Student: The target is a PqqD family protein from Bacteroidota, possibly a single domain of it.

Target sequence (residues unprefixed): MKLRKDLMLRNLGDEYVIIDPEQDMIDMSKVYTLNETAAFLWRELQGEEFSVATVTEVLLTYYNVDRAIAEADALRLVQDFERQGLLTE

Starting antibody Fv (heavy chain H: and light chain L:, each numbered sequentially): VH: EVQLVESGGGLVQPGGSLRLSCAASGFTISGLFMHWVRQAPGKGLEWVASINVYDGSTSYADSVKGRFTISADTSKNTAYLQMNSLRAEDTAVYYCARSGGGSPRYQMKGLLFYWGQGTLVTVSS VL: DIQMTQSPSSLSASVGDRVTITCRASQSILKALAWYQQKPGKAPKLLIYSADRLQSGVPSRFSGSRSGTDFTLTISSLQPEDFATYYCQQGRSNPLTFGQGTKVEIK

The two are predicted to dock like this:
Amino acid sequence: MKLRKDLMLRNLGDEYVIIDPEQDMIDMSKVYTLNETAAFLWRELQGEEFSVATVTEVLLTYYNVDRAIAEADALRLVQDFERQGLLTE
Amino acid sequence: EVQLVESGGGLVQPGGSLRLSCAASGFTISGLFMHWVRQAPGKGLEWVASINVYDGSTSYADSVKGRFTISADTSKNTAYLQMNSLRAEDTAVYYCARSGGGSPRYQMKGLLFYWGQGTLVTVSS
Amino acid sequence: DIQMTQSPSSLSASVGDRVTITCRASQSILKALAWYQQKPGKAPKLLIYSADRLQSGVPSRFSGSRSGTDFTLTISSLQPEDFATYYCQQGRSNPLTFGQGTKVEIK
Repeated sequence: MKLRKDLMLRNLGDEYVIIDPEQDMIDMSKVYTLNETAAFLWRELQGEEFSVATVTEVLLTYYNVDRAIAEADALRLVQDFERQGLLTE
Repeated sequence: EVQLVESGGGLVQPGGSLRLSCAASGFTISGLFMHWVRQAPGKGLEWVASINVYDGSTSYADSVKGRFTISADTSKNTAYLQMNSLRAEDTAVYYCARSGGGSPRYQMKGLLFYWGQGTLVTVSS
Repeated sequence: DIQMTQSPSSLSASVGDRVTITCRASQSILKALAWYQQKPGKAPKLLIYSADRLQSGVPSRFSGSRSGTDFTLTISSLQPEDFATYYCQQGRSNPLTFGQGTKVEIK
């Protein structure tokens, strides 16, 4: 799977948001926000073919986290990206 | 502005003890890794110790295990290095360093984003 | 333990030259590599993290790249202020380890 390349990551101080720059008006009830770790993953995965296993290994490489926790979080993140329409077909 | 300020260096005899402090400002040390790295005169960089400030877990270089203790006090936003049984080969500038940011569950562990100015420790008779 | 082998140990170059410093890891570290600059009497300063990402405030003449376990720091046009010693560092696993350093002297 791949991330959409037509989206922008914006830093809003305490958190990050994914913005579609083609939209004339942003619906604040549908803004998808990322914490710092998810924003780091978004940047690392840009332009890459990846899987849940890929995301898991990036988490284990850069962060102090148990494998089981990283696997569960990677799966949840990928499911959220898919649900929010952030992946290419 | 992220700032780290080391203090507590000085001249000490072999077998002596010294405690270094690393006062952090511009951020809170909670949820981060804090590190000590040393550099002997004219030599390269050597990692000494790390602490995960979230859960208190620590790690040490083999050359200092059993003699040095890294700790942190979140109420003072300060990390420490207690150095016991000092040897001449411990003579170095000691740098405090901070990891990259992350969430409470995810603390970036291995890259040293910000460094203090260093404090000199001299172990000599 | 992961050994970081850095080369050359020193080099001399003129202002405007392209400078390349290499670092090899003894085993895979993925992209968990940083490059630091250290000037005499001063603390190290992060230039590049995650092998190829430029730290905020670092001039764009600095760049990093990776091929497997081989890592490269490039200064595209050397400036007088780039006289320093450069270190690579792996952050994959403890003990965290540094290359031996490369002293860059301006001719």

Tutor: Every structure and every effect on binding here is predicted by computation, not measured.

Student: Is H:M108L a gain-of-affinity replacement?

Tutor: No, it reduces predicted affinity. In CDR-H3, H:M108 rests against the aromatic rings of F40, Y62 and Y63. Leucine is shorter and branched, so it may span them poorly, though the mutant has no reliable pose to confirm this.

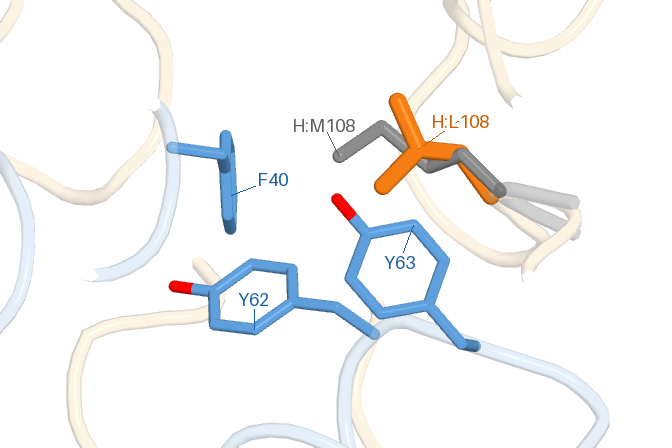
H:M108L beside F40, Y62 and Y63, with the old side chain gray, the new one orange and target residues blue. The close-ups each come from a single predicted structure, whose polar contacts are dashed; the text counts only contacts that most of the models share.

Student: Is H:S103D/H:M108L favourable for binding?

Tutor: No, it is predicted to be unfavourable. The backbone of H:S103 hydrogen-bonds to T37 in the template, the best design so far, but the mutant's placement is uncertain. Leucine already fares worse alone, so all we learn is that aspartate does not rescue it.

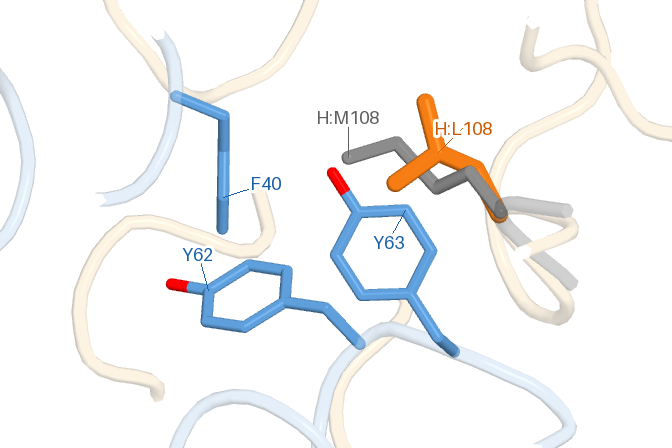
H:M108L with F40, Y62 and Y63.

Student: H:F33Y/H:G102Y would impair recognition of the target. True?

Tutor: True, predicted recognition suffers. H:F33 in CDR-H1 lies against N64, while H:G102 in CDR-H3 just grazes E36 and T37. A ring in place of glycine could crowd that helix, but no dependable pose emerges, and either tyrosine could be responsible.

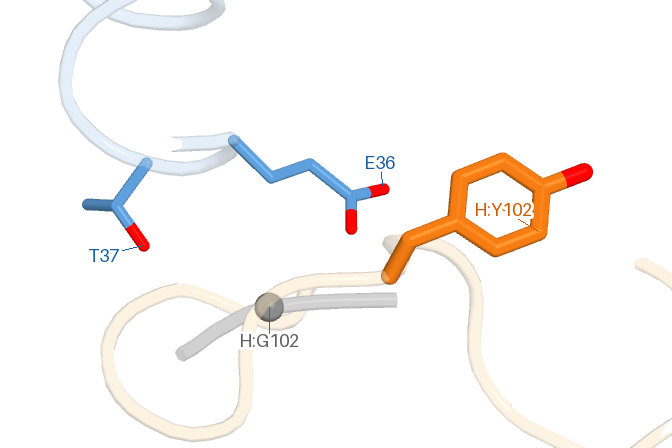
H:G102Y laid onto the template's pose, with E36 and T37.

Student: Does H:Y106L gain affinity?

Tutor: No, predicted affinity is about unchanged. H:Y106 in CDR-H3 nestles among T37, L59, Y63, V65 and D73 and hydrogen-bonds to D73. With leucine the antibody shifts, and this side chain meets F40 and Y63. The H:R105 salt bridge to D73 and the H:Q107 backbone bond to N64 disappear, but new hydrogen bonds from H:N52 to N64 and H:S103 to E36 may compensate. The template keeps tyrosine.

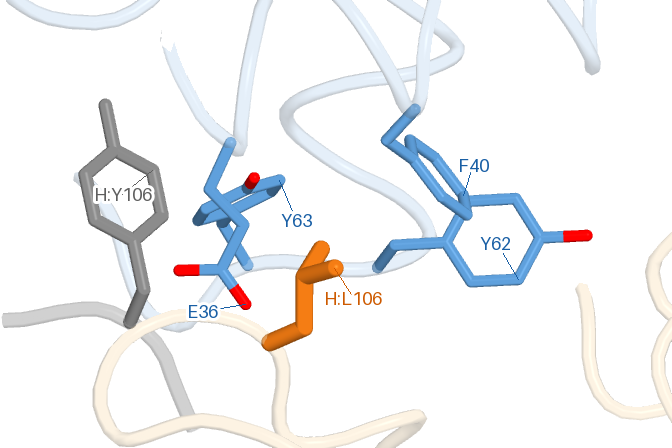
H:Y106L with E36, F40, Y62 and Y63, the old binder laid onto the new pose.

Student: Could you say whether H:G102S is favourable?

Tutor: Yes, strongly favourable in the prediction, and this mutant becomes the template. The contacts do not explain it: glycine brushes E36 and T37, serine only brushes E36, and H:K109 stops packing on N64. Perhaps serine steadies the loop, since it allows fewer backbone conformations than glycine.

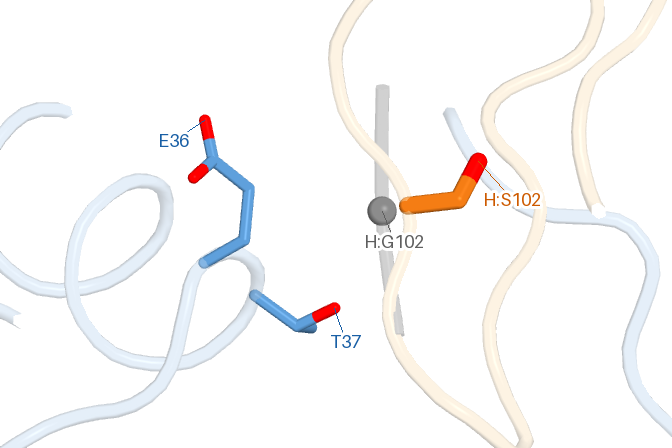
H:G102S with E36 and T37.

Student: H:S103T/H:M108L would impair recognition. True?

Tutor: True, predicted recognition falls sharply. In this template H:S103 hydrogen-bonds to T37, and H:M108 touches F40 and Y63. The mutant cannot be placed with confidence. Leucine is again a suspect, although threonine's extra methyl group may contribute.

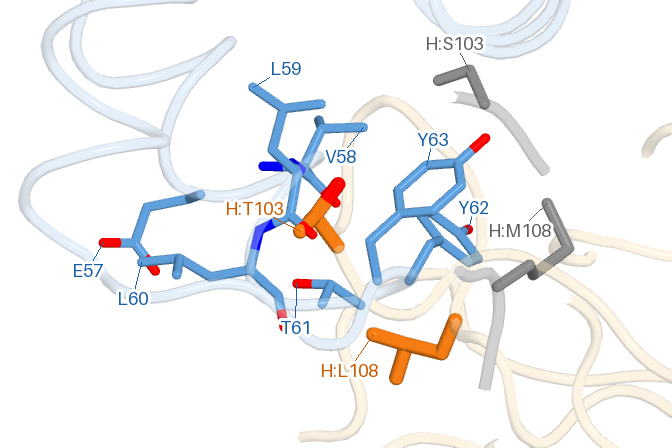
H:M108L/H:S103T laid onto the template's pose, with the target stretch from E57 to Y63.

Student: Is H:P104R a gain-of-affinity replacement?

Tutor: No, modelled affinity stays about level. Neither proline nor arginine makes lasting contact with the target from this CDR-H3 position, which probably explains the tolerance. Neighbouring H:R105 picks up packing on I69 without evident benefit, and proline stays.

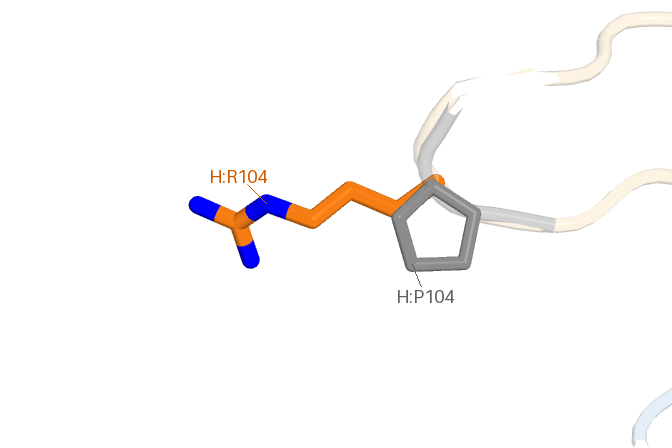
H:P104R, with no target residue near enough to draw.

Student: Is H:M108W/L:R53Y a favourable change?

Tutor: Yes, it is predicted to be favourable, and both replacements enter the template. Where methionine touches F40 and Y63, tryptophan also reaches Y62 and hydrogen-bonds to E36. Its broad ring and NH group seem suited to an aromatic patch bordered by an acid. In CDR-L2, L:R53 hydrogen-bonds to the backbone of R43 and E44. Tyrosine instead packs on F40 and R43 and hydrogen-bonds to R43, while removing a positive charge near that arginine.

Elsewhere, H:S102 takes over the T37 bond from H:S103, and L:K31 gains a salt bridge to E44. Neither replacement appears alone, so the credit cannot be divided.

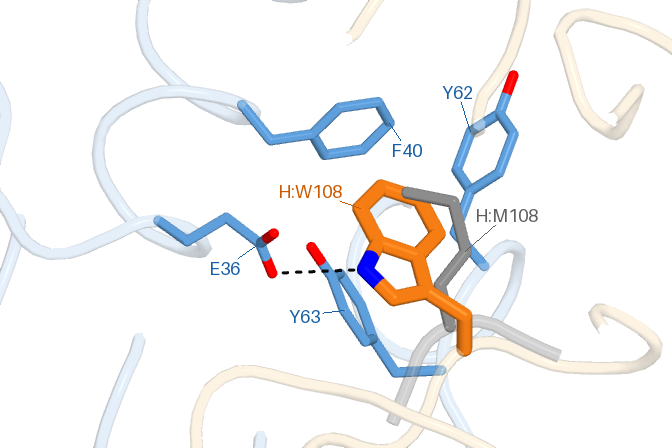
H:M108W with E36, F40, Y62 and Y63.

Student: On this template, H:Y106L would impair recognition. True?

Tutor: True, and the predicted loss is large. Leucine keeps T37, Y63 and V65 but gives up tyrosine's contact with L59 and its packing and hydrogen bond with D73. Earlier, the same replacement came with a shifted pose and new bonds. No such compensation appears here, which suggests that tolerance depends on the surrounding design.

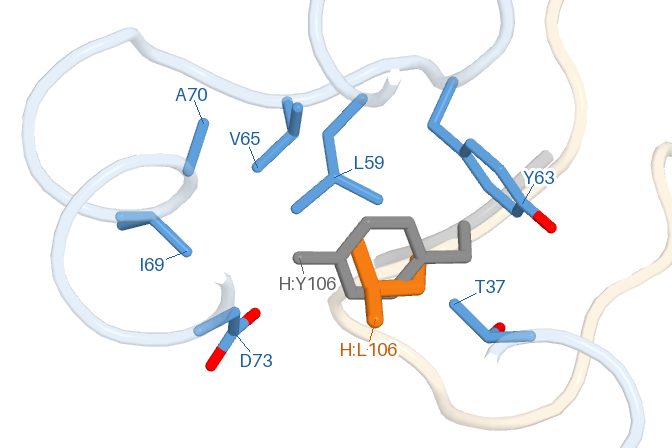
H:Y106L with T37, L59, Y63, V65, I69, A70 and D73.

Student: Does H:S102K/L:Y49G gain affinity?

Tutor: No, it greatly reduces predicted affinity. H:S102 hydrogen-bonds to T37, whereas lysine merely skims N64 and D66. The framework residue L:Y49 packs on and hydrogen-bonds to E36, and glycine offers no substitute. The antibody shifts, gaining backbone bonds to N64 and D66 but losing the L:K31 salt bridge and the packing of H:F33 on N64 and H:Y106 on T37. Releasing the helix at E36 and T37 is a plausible cause, through either replacement or both.

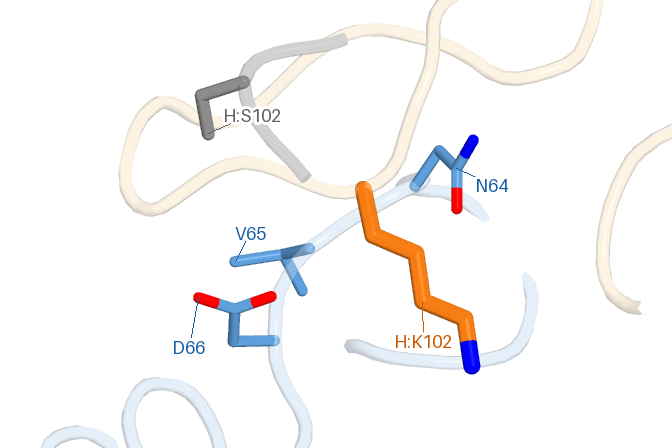
H:S102K with N64, V65 and D66, the old binder laid onto the new pose.

Student: Would H:K109F/L:Y49N be favourable for binding?

Tutor: No, it is predicted to be very unfavourable, with no trustworthy pose. H:K109 in CDR-H3 hydrogen-bonds to the L60 backbone, pairs backbone to backbone with Y62, and lies along Y62, Y63 and N64. Phenylalanine has no side-chain donor for L60, and asparagine may be too short to hold E36 as L:Y49 does. Either loss could matter.

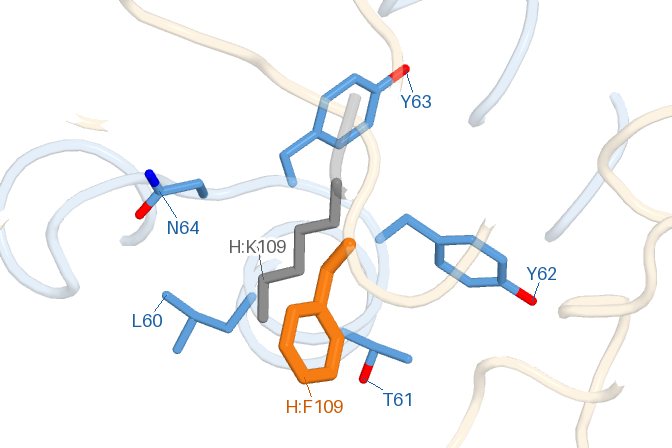
H:K109F with L60, T61, Y62, Y63 and N64.

Student: H:Y106F/H:Q107M would impair recognition. True?

Tutor: True, computed recognition is far poorer, and the pose is unresolved. Phenylalanine lacks the hydroxyl that H:Y106 offers D73. H:Q107 bonds to N64 through its backbone, which methionine could in principle preserve. That points toward the hydroxyl, but this pair does not isolate it.

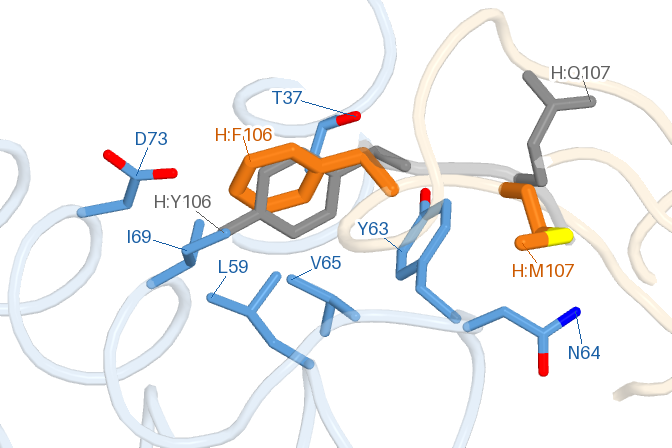
H:Y106F/H:Q107M laid onto the template's pose, with T37, L59, Y63, N64, V65, I69 and D73.

Student: Is L:A32G a gain-of-affinity replacement?

Tutor: No, predicted affinity drops steeply. Both residues make only glancing contact with Y62 from CDR-L1. However, L:K31 loses its packing on Y62 and its salt bridge to E44, and H:S102 loses its bond to T37. New links from H:G31 to N64 and L:R66 to E44 apparently fall short. Glycine may loosen the loop that positions L:K31.

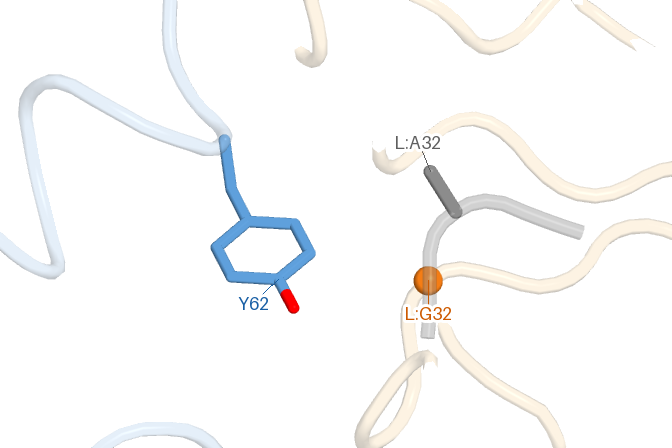
L:A32G beside Y62.

Student: Could you say whether H:G101K/H:K109S is favourable?

Tutor: No, the prediction is strongly unfavourable. H:G101 sits at the fringe of E36, where a lysine might look attractive, and serine is probably too short to reach the L60 backbone as H:K109 does. With no credible pose, I cannot separate that loss from disturbance of CDR-H3 by replacing its glycine.

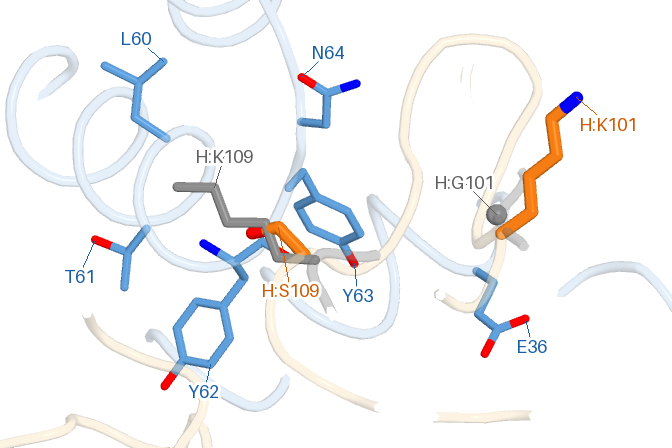
H:G101K/H:K109S with E36 and the target stretch from L60 to N64.

Student: H:G31S/L:A32I would impair recognition. True?

Tutor: Not true; predicted recognition improves, and both replacements are kept. In CDR-H1, neither H:G31 nor its serine replacement makes sustained target contact. L:I32 packs against Y62, which alanine hardly reaches, while H:K109 gives up packing on Y62 and N64. Fuller hydrophobic cover of Y62 would fit the poor result with L:A32G, though an indirect contribution from serine remains possible.

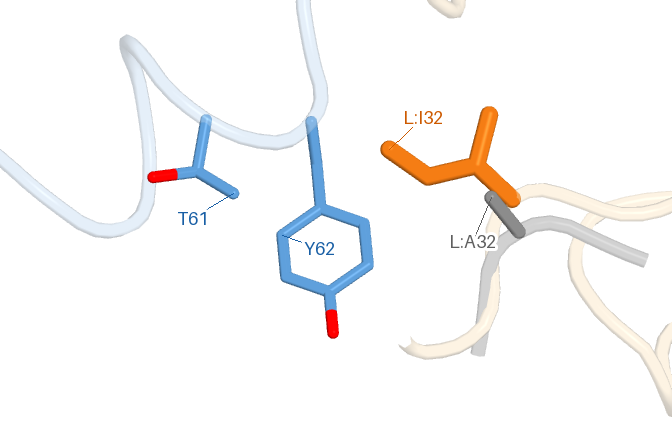
L:A32I with T61 and Y62.

Student: Which design is best overall?

Tutor: This last mutant, which carries H:G31S/H:G102S/H:M108W/L:A32I/L:R53Y. It is predicted to bind far better than the start, with a confidently modelled interface.

Its sequence: VH: EVQLVESGGGLVQPGGSLRLSCAASGFTISSLFMHWVRQAPGKGLEWVASINVYDGSTSYADSVKGRFTISADTSKNTAYLQMNSLRAEDTAVYYCARSGGSSPRYQWKGLLFYWGQGTLVTVSS VL: DIQMTQSPSSLSASVGDRVTITCRASQSILKILAWYQQKPGKAPKLLIYSADYLQSGVPSRFSGSRSGTDFTLTISSLQPEDFATYYCQQGRSNPLTFGQGTKVEIK

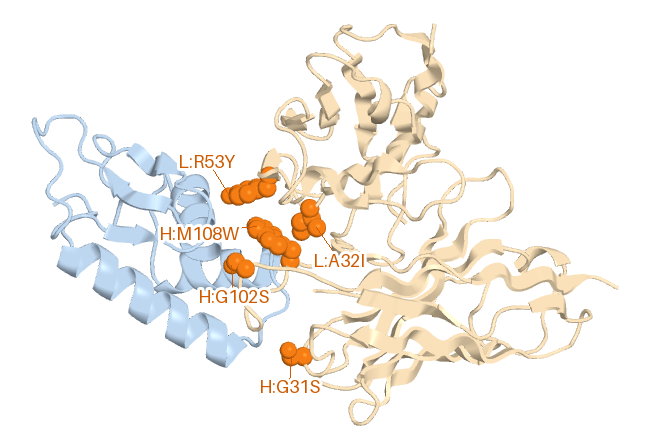
The final complex, with the target pale blue, the binder pale orange and side chains that differ from the start as orange spheres.

Student: What does this target want from a binder?

Tutor: The predictions favour broad hydrophobic cover of F40, Y62 and Y63, with polar partners around the edge. H:W108 spans those rings and bonds to E36, L:I32 and L:L30 lie against Y62, and L:Y53 meets F40 and R43. H:Y106 fills the site between T37, L59, Y63 and V65 while bonding to D73. H:K109 supplies a long donor for the L60 backbone, and the main chain of H:K109 and H:Q107 pairs with Y62 and N64.

At the rim, they favour small, polar H:S102 and the hydroxyl of L:Y49 beside E36, along with complementary charges: H:R105 for D73, L:K31 for E44 and L:D52 for R43.

They argue against leucine at H:108, glycine at L:32 and, in the improved template, leucine at H:106. Bulky residues at H:101 or H:102, and removal of H:K109, L:Y49 or the H:Y106 hydroxyl, also look risky, although that evidence comes only from paired replacements.